The binder covers a patch of ribosomal silencing factor RsfS where strands, loops and a helical stretch meet. Aromatic and aliphatic side chains share this surface with acidic and basic ones.

Target sequence: MEQTHDTERIRDHQRHPKTIARWCAEGMIEKKAKDIVIMDIRGLTDIADFFVVCSADSDTQLRAIADSVMDTMREYDIKPYRTEGWQGEQWIILDFVEVVVHVFYKEARDFYKIERIWSDAKIETVVDTAGSHATSSEE

The starting design is a 65-residue minibinder with two helices: MPRLSREERERRRIERRRELLERLRELLRIIAAGEAEGKSEETIRRIDAALSEFRRALRESARRQ

The two are predicted to dock like this:
Amino acid sequence: MEQTHDTERIRDHQRHPKTIARWCAEGMIEKKAKDIVIMDIRGLTDIADFFVVCSADSDTQLRAIADSVMDTMREYDIKPYRTEGWQGEQWIILDFVEVVVHVFYKEARDFYKIERIWSDAKIETVVDTAGSHATSSEE
Amino acid sequence: MPRLSREERERRRIERRRELLERLRELLRIIAAGEAEGKSEETIRRIDAALSEFRRALRESARRQ
């Protein structure tokens, strides 16, 4: 049933980095991550366009959140360029090139807030409204 | 002047990005070590020096935009 531009479909993964950041945040919400923020670092560095950062309450949740983000992105055929931090289980990095995800164990997040590195970044706080709106039908 | 190939420009960007990410990972290790040691003045100075170096690298990268 392929009738469109398969080669141009590959470029759909270059769609707006902010949309990619929001997809990452949805994966975090699915596993109840806390303190989810999207940091807009466009024009401040070559590292990425956005950092998406959250906190986990346990080592088990930290891995579950990271897996959920990767599962969400896989639905859009986006794989991380690199991942880091799985052995230490205090800070996992998922690098999607334009967007870099940081999952912190809560004490590591509180200890050294990554936000201080980019004082000029615009920071958007993400709240869990998708879960509330996803449960629509009850009659 | 002729522009560099698309492939070469992407490679340069990837290399700069990798270098900055490695510096960020090193900062992470320094912070984690400080957590284990407690926040002595020496540990705080080491963290501050690492932050200053990383911020300098960020500024140099941002000026190329």

Every structure and outcome described here is a computational prediction, not a measurement. Mutations always refer to the binder, and each mutant is built from and compared with the incumbent, the best design so far.

## Mutant 1

If we introduce p.Arg25Trp and p.Leu28Trp into the first helix, should we expect the binder to improve? The starting design cannot be placed reliably on the target, so its contacts are unknown.

No, expect no meaningful change. Two large aromatic side chains leave the placement unsettled, and neither is kept.

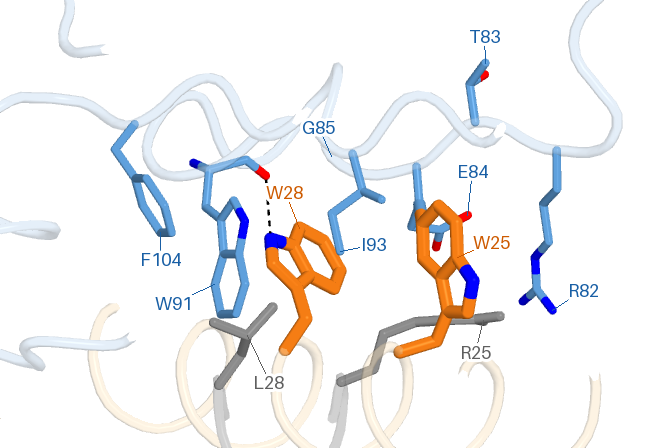
Binder mutations p.Arg25Trp and p.Leu28Trp, with old side chains gray, new ones orange, and target residues including Glu84, Trp91 and Ile93 blue. The close-ups each come from a single predicted structure, whose polar contacts are dashed; the text goes by what most predictions agree on, which may be fewer bonds.

## Mutant 2

Is the target predicted to be bound less tightly after p.Phe54Lys and p.Ala62Leu in the second helix, plus p.Gln65Tyr in the tail?

Yes, a weaker hold is predicted, and the mutant is dropped. Trading an aromatic ring for a charge may cost hydrophobic packing, but there are no dependable contacts to explain the decline.

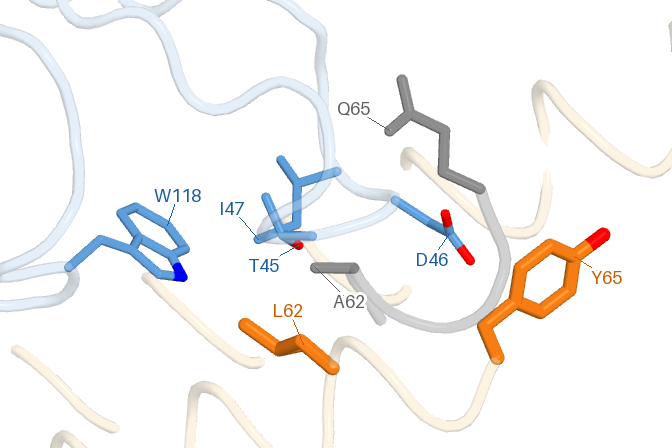
Mutations p.Ala62Leu and p.Gln65Tyr, with the old binder laid onto the new pose, near target Thr45, Asp46 and Trp118.

## Mutant 3

What happens to predicted binding in the p.Arg18Asp mutant, which reverses a charge on the first helix?

It likely stays put. The binder still has no clear position, and the starting design remains the incumbent.

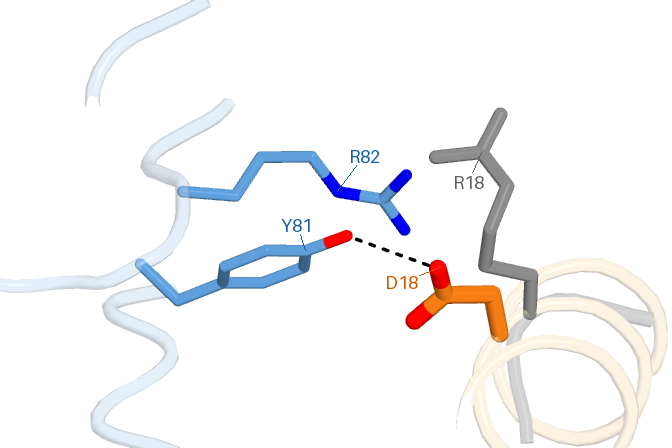
Mutation p.Arg18Asp beside target Tyr81 and Arg82.

## Mutant 4

Is binding up, down or flat after p.Arg25Lys and p.Arg55Lys, one in each helix?

Flat, as modelled. Both swaps preserve positive charge, the docking stays uncertain, and neither is carried forward.

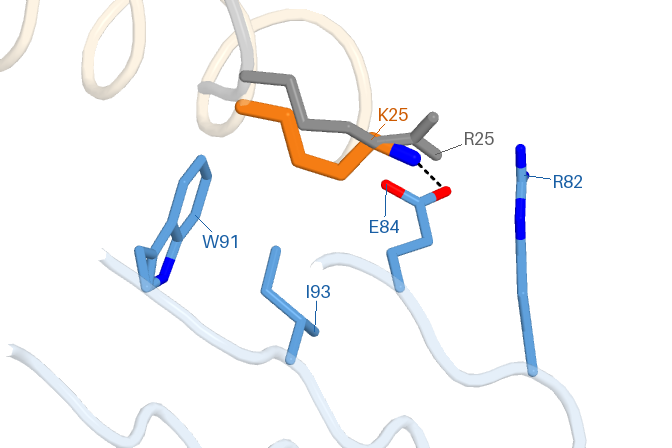
Mutation p.Arg25Lys with target Arg82, Glu84, Trp91 and Ile93.

## Mutant 5

Does pairing p.Arg25Lys with p.Ile30Val, a small trim in the first helix, hurt or help binding?

Neither, in the prediction. These conservative changes yield no trustworthy complex, and the incumbent stands.

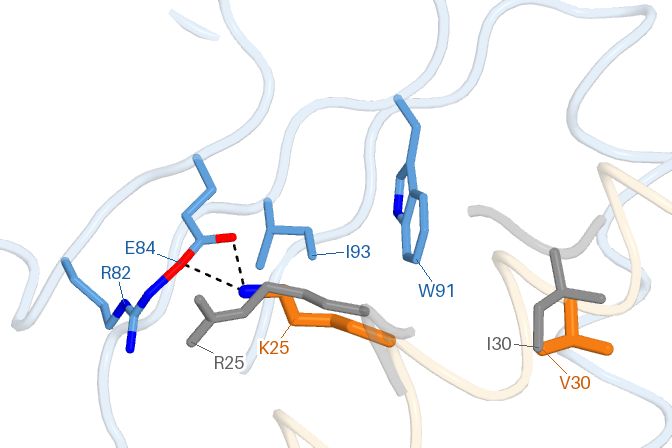
Mutations p.Arg25Lys and p.Ile30Val, shown with target Glu84, Trp91 and Ile93.

## Mutant 6

If we cut a long, charged side chain back to a methyl group with p.Arg25Ala, should we expect improvement?

No, expect much the same, so alanine is not kept. Placement remains unresolved, suggesting that the arginine is not the sole obstacle.

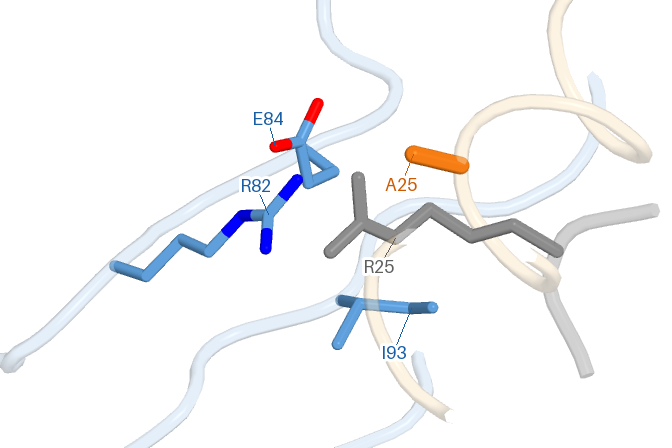
Mutation p.Arg25Ala near target Arg82, Glu84 and Ile93.

## Mutant 7

Is the target expected to be held less tightly after p.Arg25Gln, which offers a neutral, polar side chain?

No, about equally tightly, as computed. Glutamine gives the binder no definite seat either, and it is set aside.

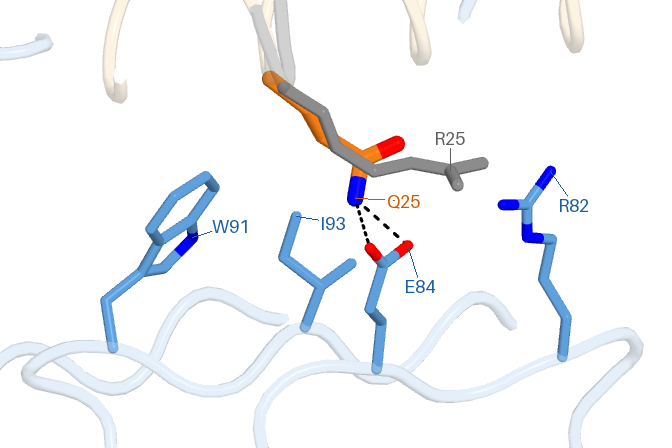
Mutation p.Arg25Gln among target Arg82, Glu84, Trp91 and Ile93.

## Mutant 8

What happens to modelled binding when p.Leu58Gln and p.Ala62Arg replace two nonpolar residues of the second helix, neither with known contacts?

It likely goes up, and this mutant becomes the incumbent. The binder now docks in a credible position. Its Gln58 hydrogen-bonds to target Thr45 and Trp118, while its Arg62 lies against target Leu44 and makes backbone-mediated hydrogen bonds with Gly43 and Asp46. Polar groups probably anchor the helix to this loop, though the two mutations cannot be credited separately.

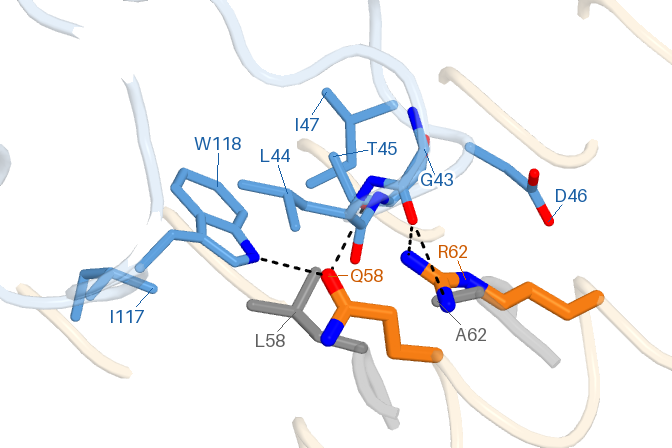
Mutations p.Leu58Gln and p.Ala62Arg with target Gly43 to Ile47 and Trp118.

## Mutant 9

Binder Arg25 now forms a salt bridge with target Glu84 and rests on Trp91 and Ile93 of the target's strands. Is binding up, down or flat after p.Arg25Lys alone?

Up, by prediction, and lysine is kept. It retains those partners, although it sits near the like charge of target Arg82. Elsewhere, binder Arg13 and Glu35 gain salt bridges to target Glu98 and Lys113, respectively. Mutants 4 and 5 carry the same swap without benefit, so it may pay only once the binder is anchored.

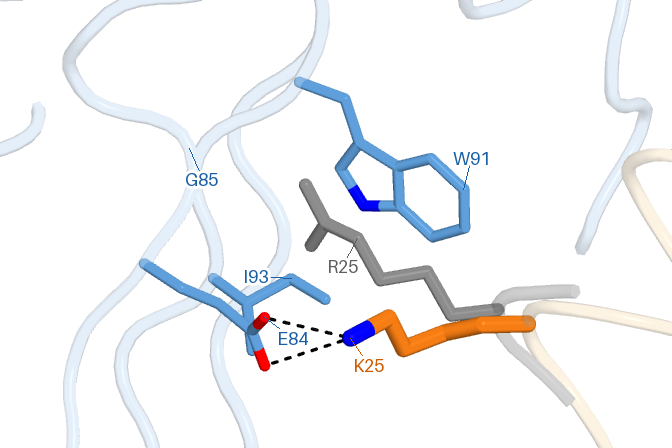
Mutation p.Arg25Lys beside target Glu84, Gly85, Trp91 and Ile93.

## Mutant 10

Do p.Arg17His and p.Glu22Lys hurt or help? Binder Arg17 hydrogen-bonds to the backbone of target Asp46 and Ile47, and binder Glu22 pairs with target Arg82.

Neither, as modelled, and the incumbent stays. The histidine keeps the bond to target Ile47, adds one to Asp95 and touches Val97, while the lysine finds no lasting partner. Gains and losses may cancel.

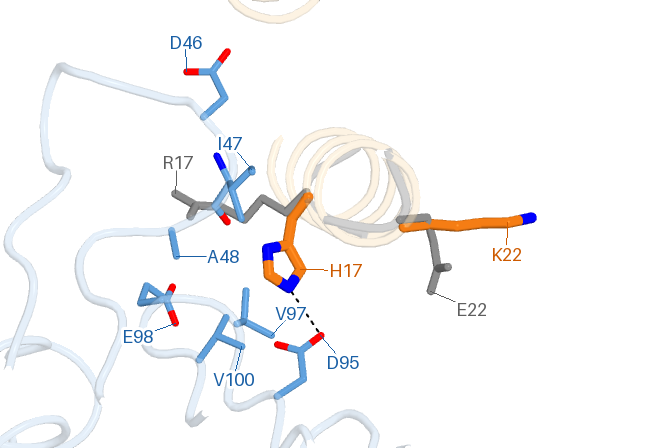
Mutations p.Arg17His and p.Glu22Lys with target Asp46, Ile47, Asp95 and Val97.

## Mutant 11

Binder Leu24 nestles among target Ile47, Phe51, Ile117 and Trp118, and binder Leu28 meets target Trp91, Tyr112, Ile114 and Ile117. If we introduce p.Leu24His and p.Leu28Val, should we expect improvement?

Yes, improvement is expected, and both are carried forward. The histidine occupies much the same hydrophobic site and adds a hydrogen bond to target Trp118. The valine keeps its predecessor's partners except target Ile114. Binder Leu21 now reaches target Val100, and binder Leu27 and Ile31 reach target Ile117. Closer seating of the helix may outweigh losing the salt bridges gained in mutant 9 and the bond from binder Gln58 to target Trp118.

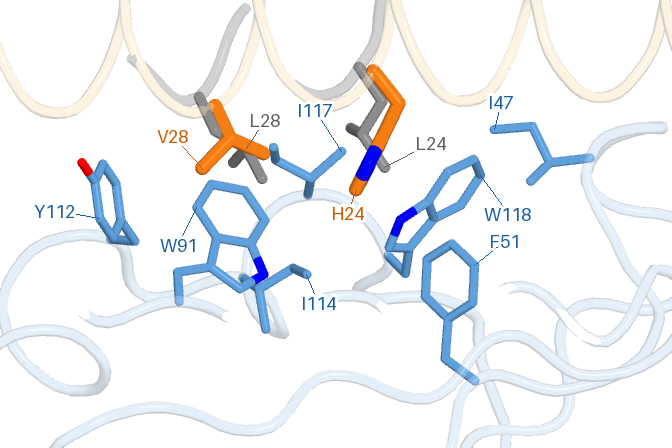
Mutations p.Leu24His and p.Leu28Val among target Phe51, Trp91, Tyr112 and Trp118.

## Mutant 12

Is the target expected to be bound less tightly after p.Arg17Leu and p.Glu35Lys? Binder Arg17 hydrogen-bonds to the backbone of target Asp46, and binder Glu35 forms a salt bridge with target Arg116.

Yes, the predicted hold is far weaker, and the mutant is discarded. It no longer docks reliably. Leucine's side chain cannot donate a hydrogen bond, and lysine would face a positive charge, so either could be responsible.

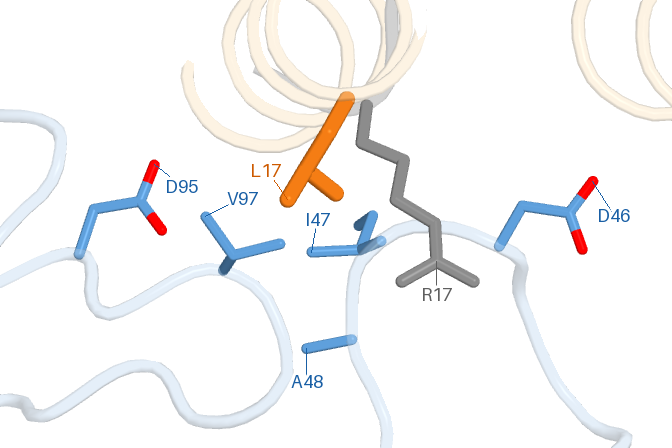
Mutation p.Arg17Leu, laid onto the earlier design's pose, near target Asp46, Ile47 and Asp95.

## Mutant 13

What happens to computed binding with p.Arg18Asn, p.His24Asn and p.Ala33Leu? Binder Arg18 lies against target Tyr81 and Arg82, binder His24 fills the site at target Trp118, and binder Ala33 only grazes target Phe111.

It likely falls sharply, and none is kept. The binder's position becomes uncertain. Losing the histidine ring from a hydrophobic site is a plausible cause, but the other mutations may contribute.

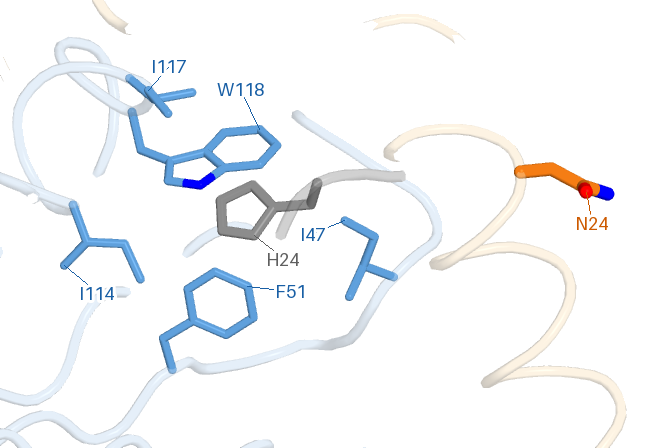
Mutation p.His24Asn, laid onto the earlier design's pose, with target Ile47, Phe51 and Trp118.

## Mutant 14

Is binding up, down or flat after p.Glu22Asp and p.Val28Ala? Binder Glu22 sits near the like charge of target Glu84, and binder Val28 touches target Trp91, Tyr112 and Ile117.

Flat, as computed, so the incumbent holds. The aspartate remains near target Glu84 but forms a salt bridge with target Arg82. The alanine reaches only target Trp91, while binder His24 picks up target Ile117. These gains may offset the lost packing.

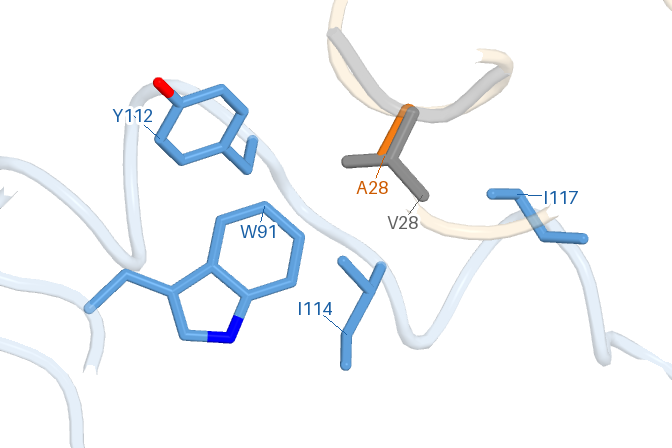
Mutation p.Val28Ala with target Trp91, Tyr112, Ile114 and Ile117.

## Mutant 15

Binder Arg18 touches target Tyr81 and crowds the similarly charged target Arg82. Binder Arg29 pairs with target Glu89 and leans on target Tyr112. Do p.Arg18Glu and p.Arg29Ile hurt or help?

They are predicted to help, and both join the incumbent. The glutamate hydrogen-bonds to target Tyr81 and forms a salt bridge with Arg82. The isoleucine keeps only the contact with target Tyr112, and binder Arg17 shifts from target Asp46 toward Ile47, Asp95 and Val97.

Turning repulsion into attraction is the likeliest explanation, though it is not tested alone. Aspartate at this position brings no gain in mutant 3, perhaps because it is shorter or because that binder lacks an anchor.

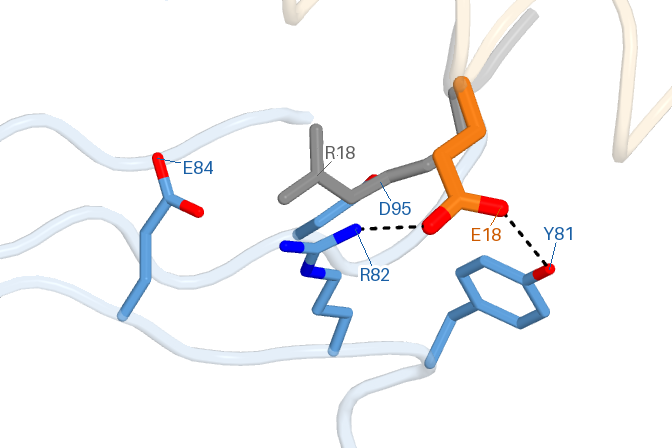
Mutation p.Arg18Glu beside target Tyr81, Arg82, Glu84 and Asp95.

## Mutant 16

If we introduce p.Ile29Lys, where the isoleucine rests on target Tyr112, should we expect a better binder?

No, expect little difference, and isoleucine stays. Lysine lies against target Trp91 and Tyr112, so its long carbon chain may substitute adequately for a hydrophobic residue.

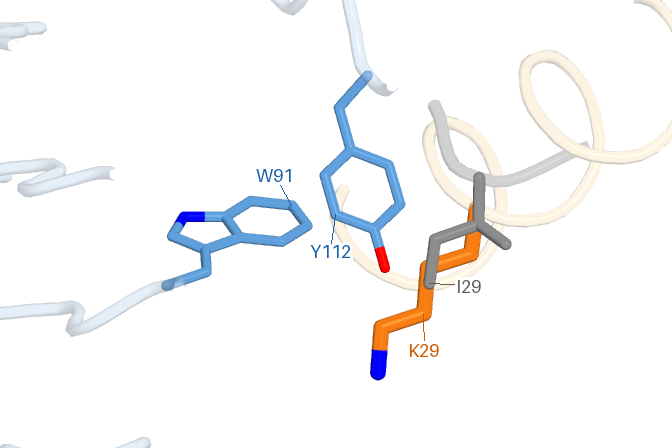
Mutation p.Ile29Lys with target Trp91 and Tyr112.

## Mutant 17

Is the target predicted to be held less tightly after p.Ile31Val, p.Ser61Ala and p.Arg62Ala? Binder Ile31 touches target Arg116, binder Ser61 hydrogen-bonds to target Asp46, and binder Arg62 bonds to the backbone of target Gly43 and Leu44.

Yes, less tightly, as modelled, and the mutant is dropped. The valine just brushes target Arg116, and both alanines scarcely reach target Asp46. A looser hold on the loop probably matters, although the blame cannot be divided.

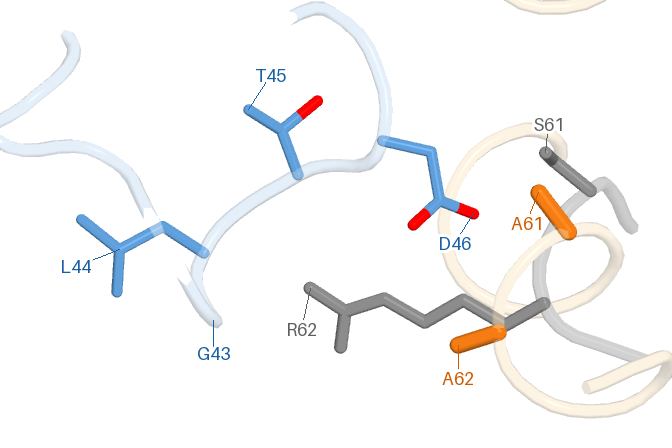
Mutations p.Arg62Ala and p.Ser61Ala along target Gly43, Leu44, Thr45 and Asp46.

## Mutant 18

What happens to predicted binding with p.Ser61Val, p.Arg63Ala and p.Arg64Leu near the end of the second helix? The serine hydrogen-bonds to target Asp46, while neither arginine makes consistent contact.

It likely goes up, and all three are kept. The valine sits against target Asp46 without the hydrogen bond, and the other two residues still have no regular partner. Binder Gln58 gains a bond to the backbone of target Asp46, while binder Arg17 and Arg62 each lose one to the target's backbone. Serine's hydroxyl seems dispensable, but the contacts do not clearly explain the gain.

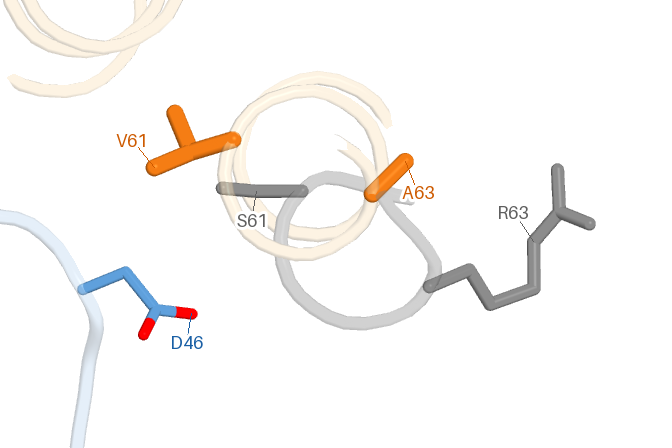
Mutations p.Ser61Val and p.Arg63Ala with target Asp46.

## The resulting design

Mutant 18 is the overall best, with a confidently modelled interface and far better predicted binding than the start. It carries p.Arg18Glu, p.Leu24His, p.Arg25Lys, p.Leu28Val, p.Arg29Ile, p.Leu58Gln, p.Ser61Val, p.Ala62Arg, p.Arg63Ala and p.Arg64Leu.

Its sequence: MPRLSREERERRRIERREELLERHKELVIIIAAGEAEGKSEETIRRIDAALSEFRRAQREVRALQ

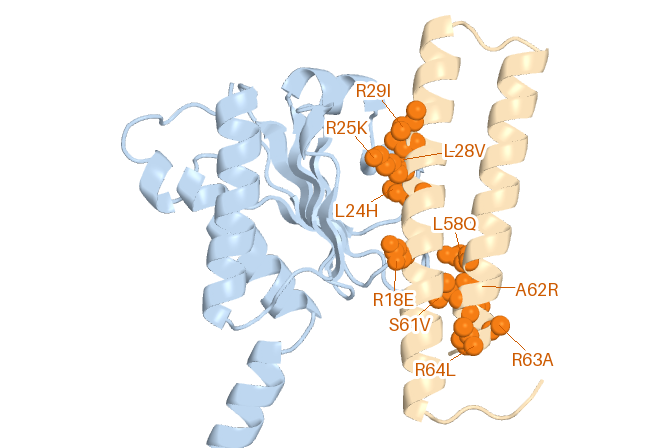
The whole final complex, with the target pale blue, the binder pale orange, and side chains that differ from the start as orange spheres.

## What does this target want from a binder?

The predictions favor a largely nonpolar face on the first helix. Binder Leu20, Leu21, Leu27, Val28, Ile29 and Ile31 cover target Ile47, Trp91, Val100, Tyr112 and Ile117. Among them, binder His24 supplies a ring that both packs and hydrogen-bonds to target Trp118. Binder position 29 accepts lysine about as well as isoleucine.

Around that face, they favor complementary charges: binder Arg17, Glu18, Lys25 and Glu35 meet target Asp95, Arg82, Glu84 and Arg116, respectively. On the second helix, they favor long polar side chains, Gln58 and Arg62, against the target loop at Thr45 and Asp46, with binder Val61 alongside and binder Phe54 on target Ile47 and Trp118.

The changes to avoid are inferred from mutants with several mutations each. The predictions disfavor combinations that strip the polar group from binder position 17 while reversing the charge at 35, remove the ring at 24 or 54, or shorten the side chains at 61 and 62 that hold the target's loop.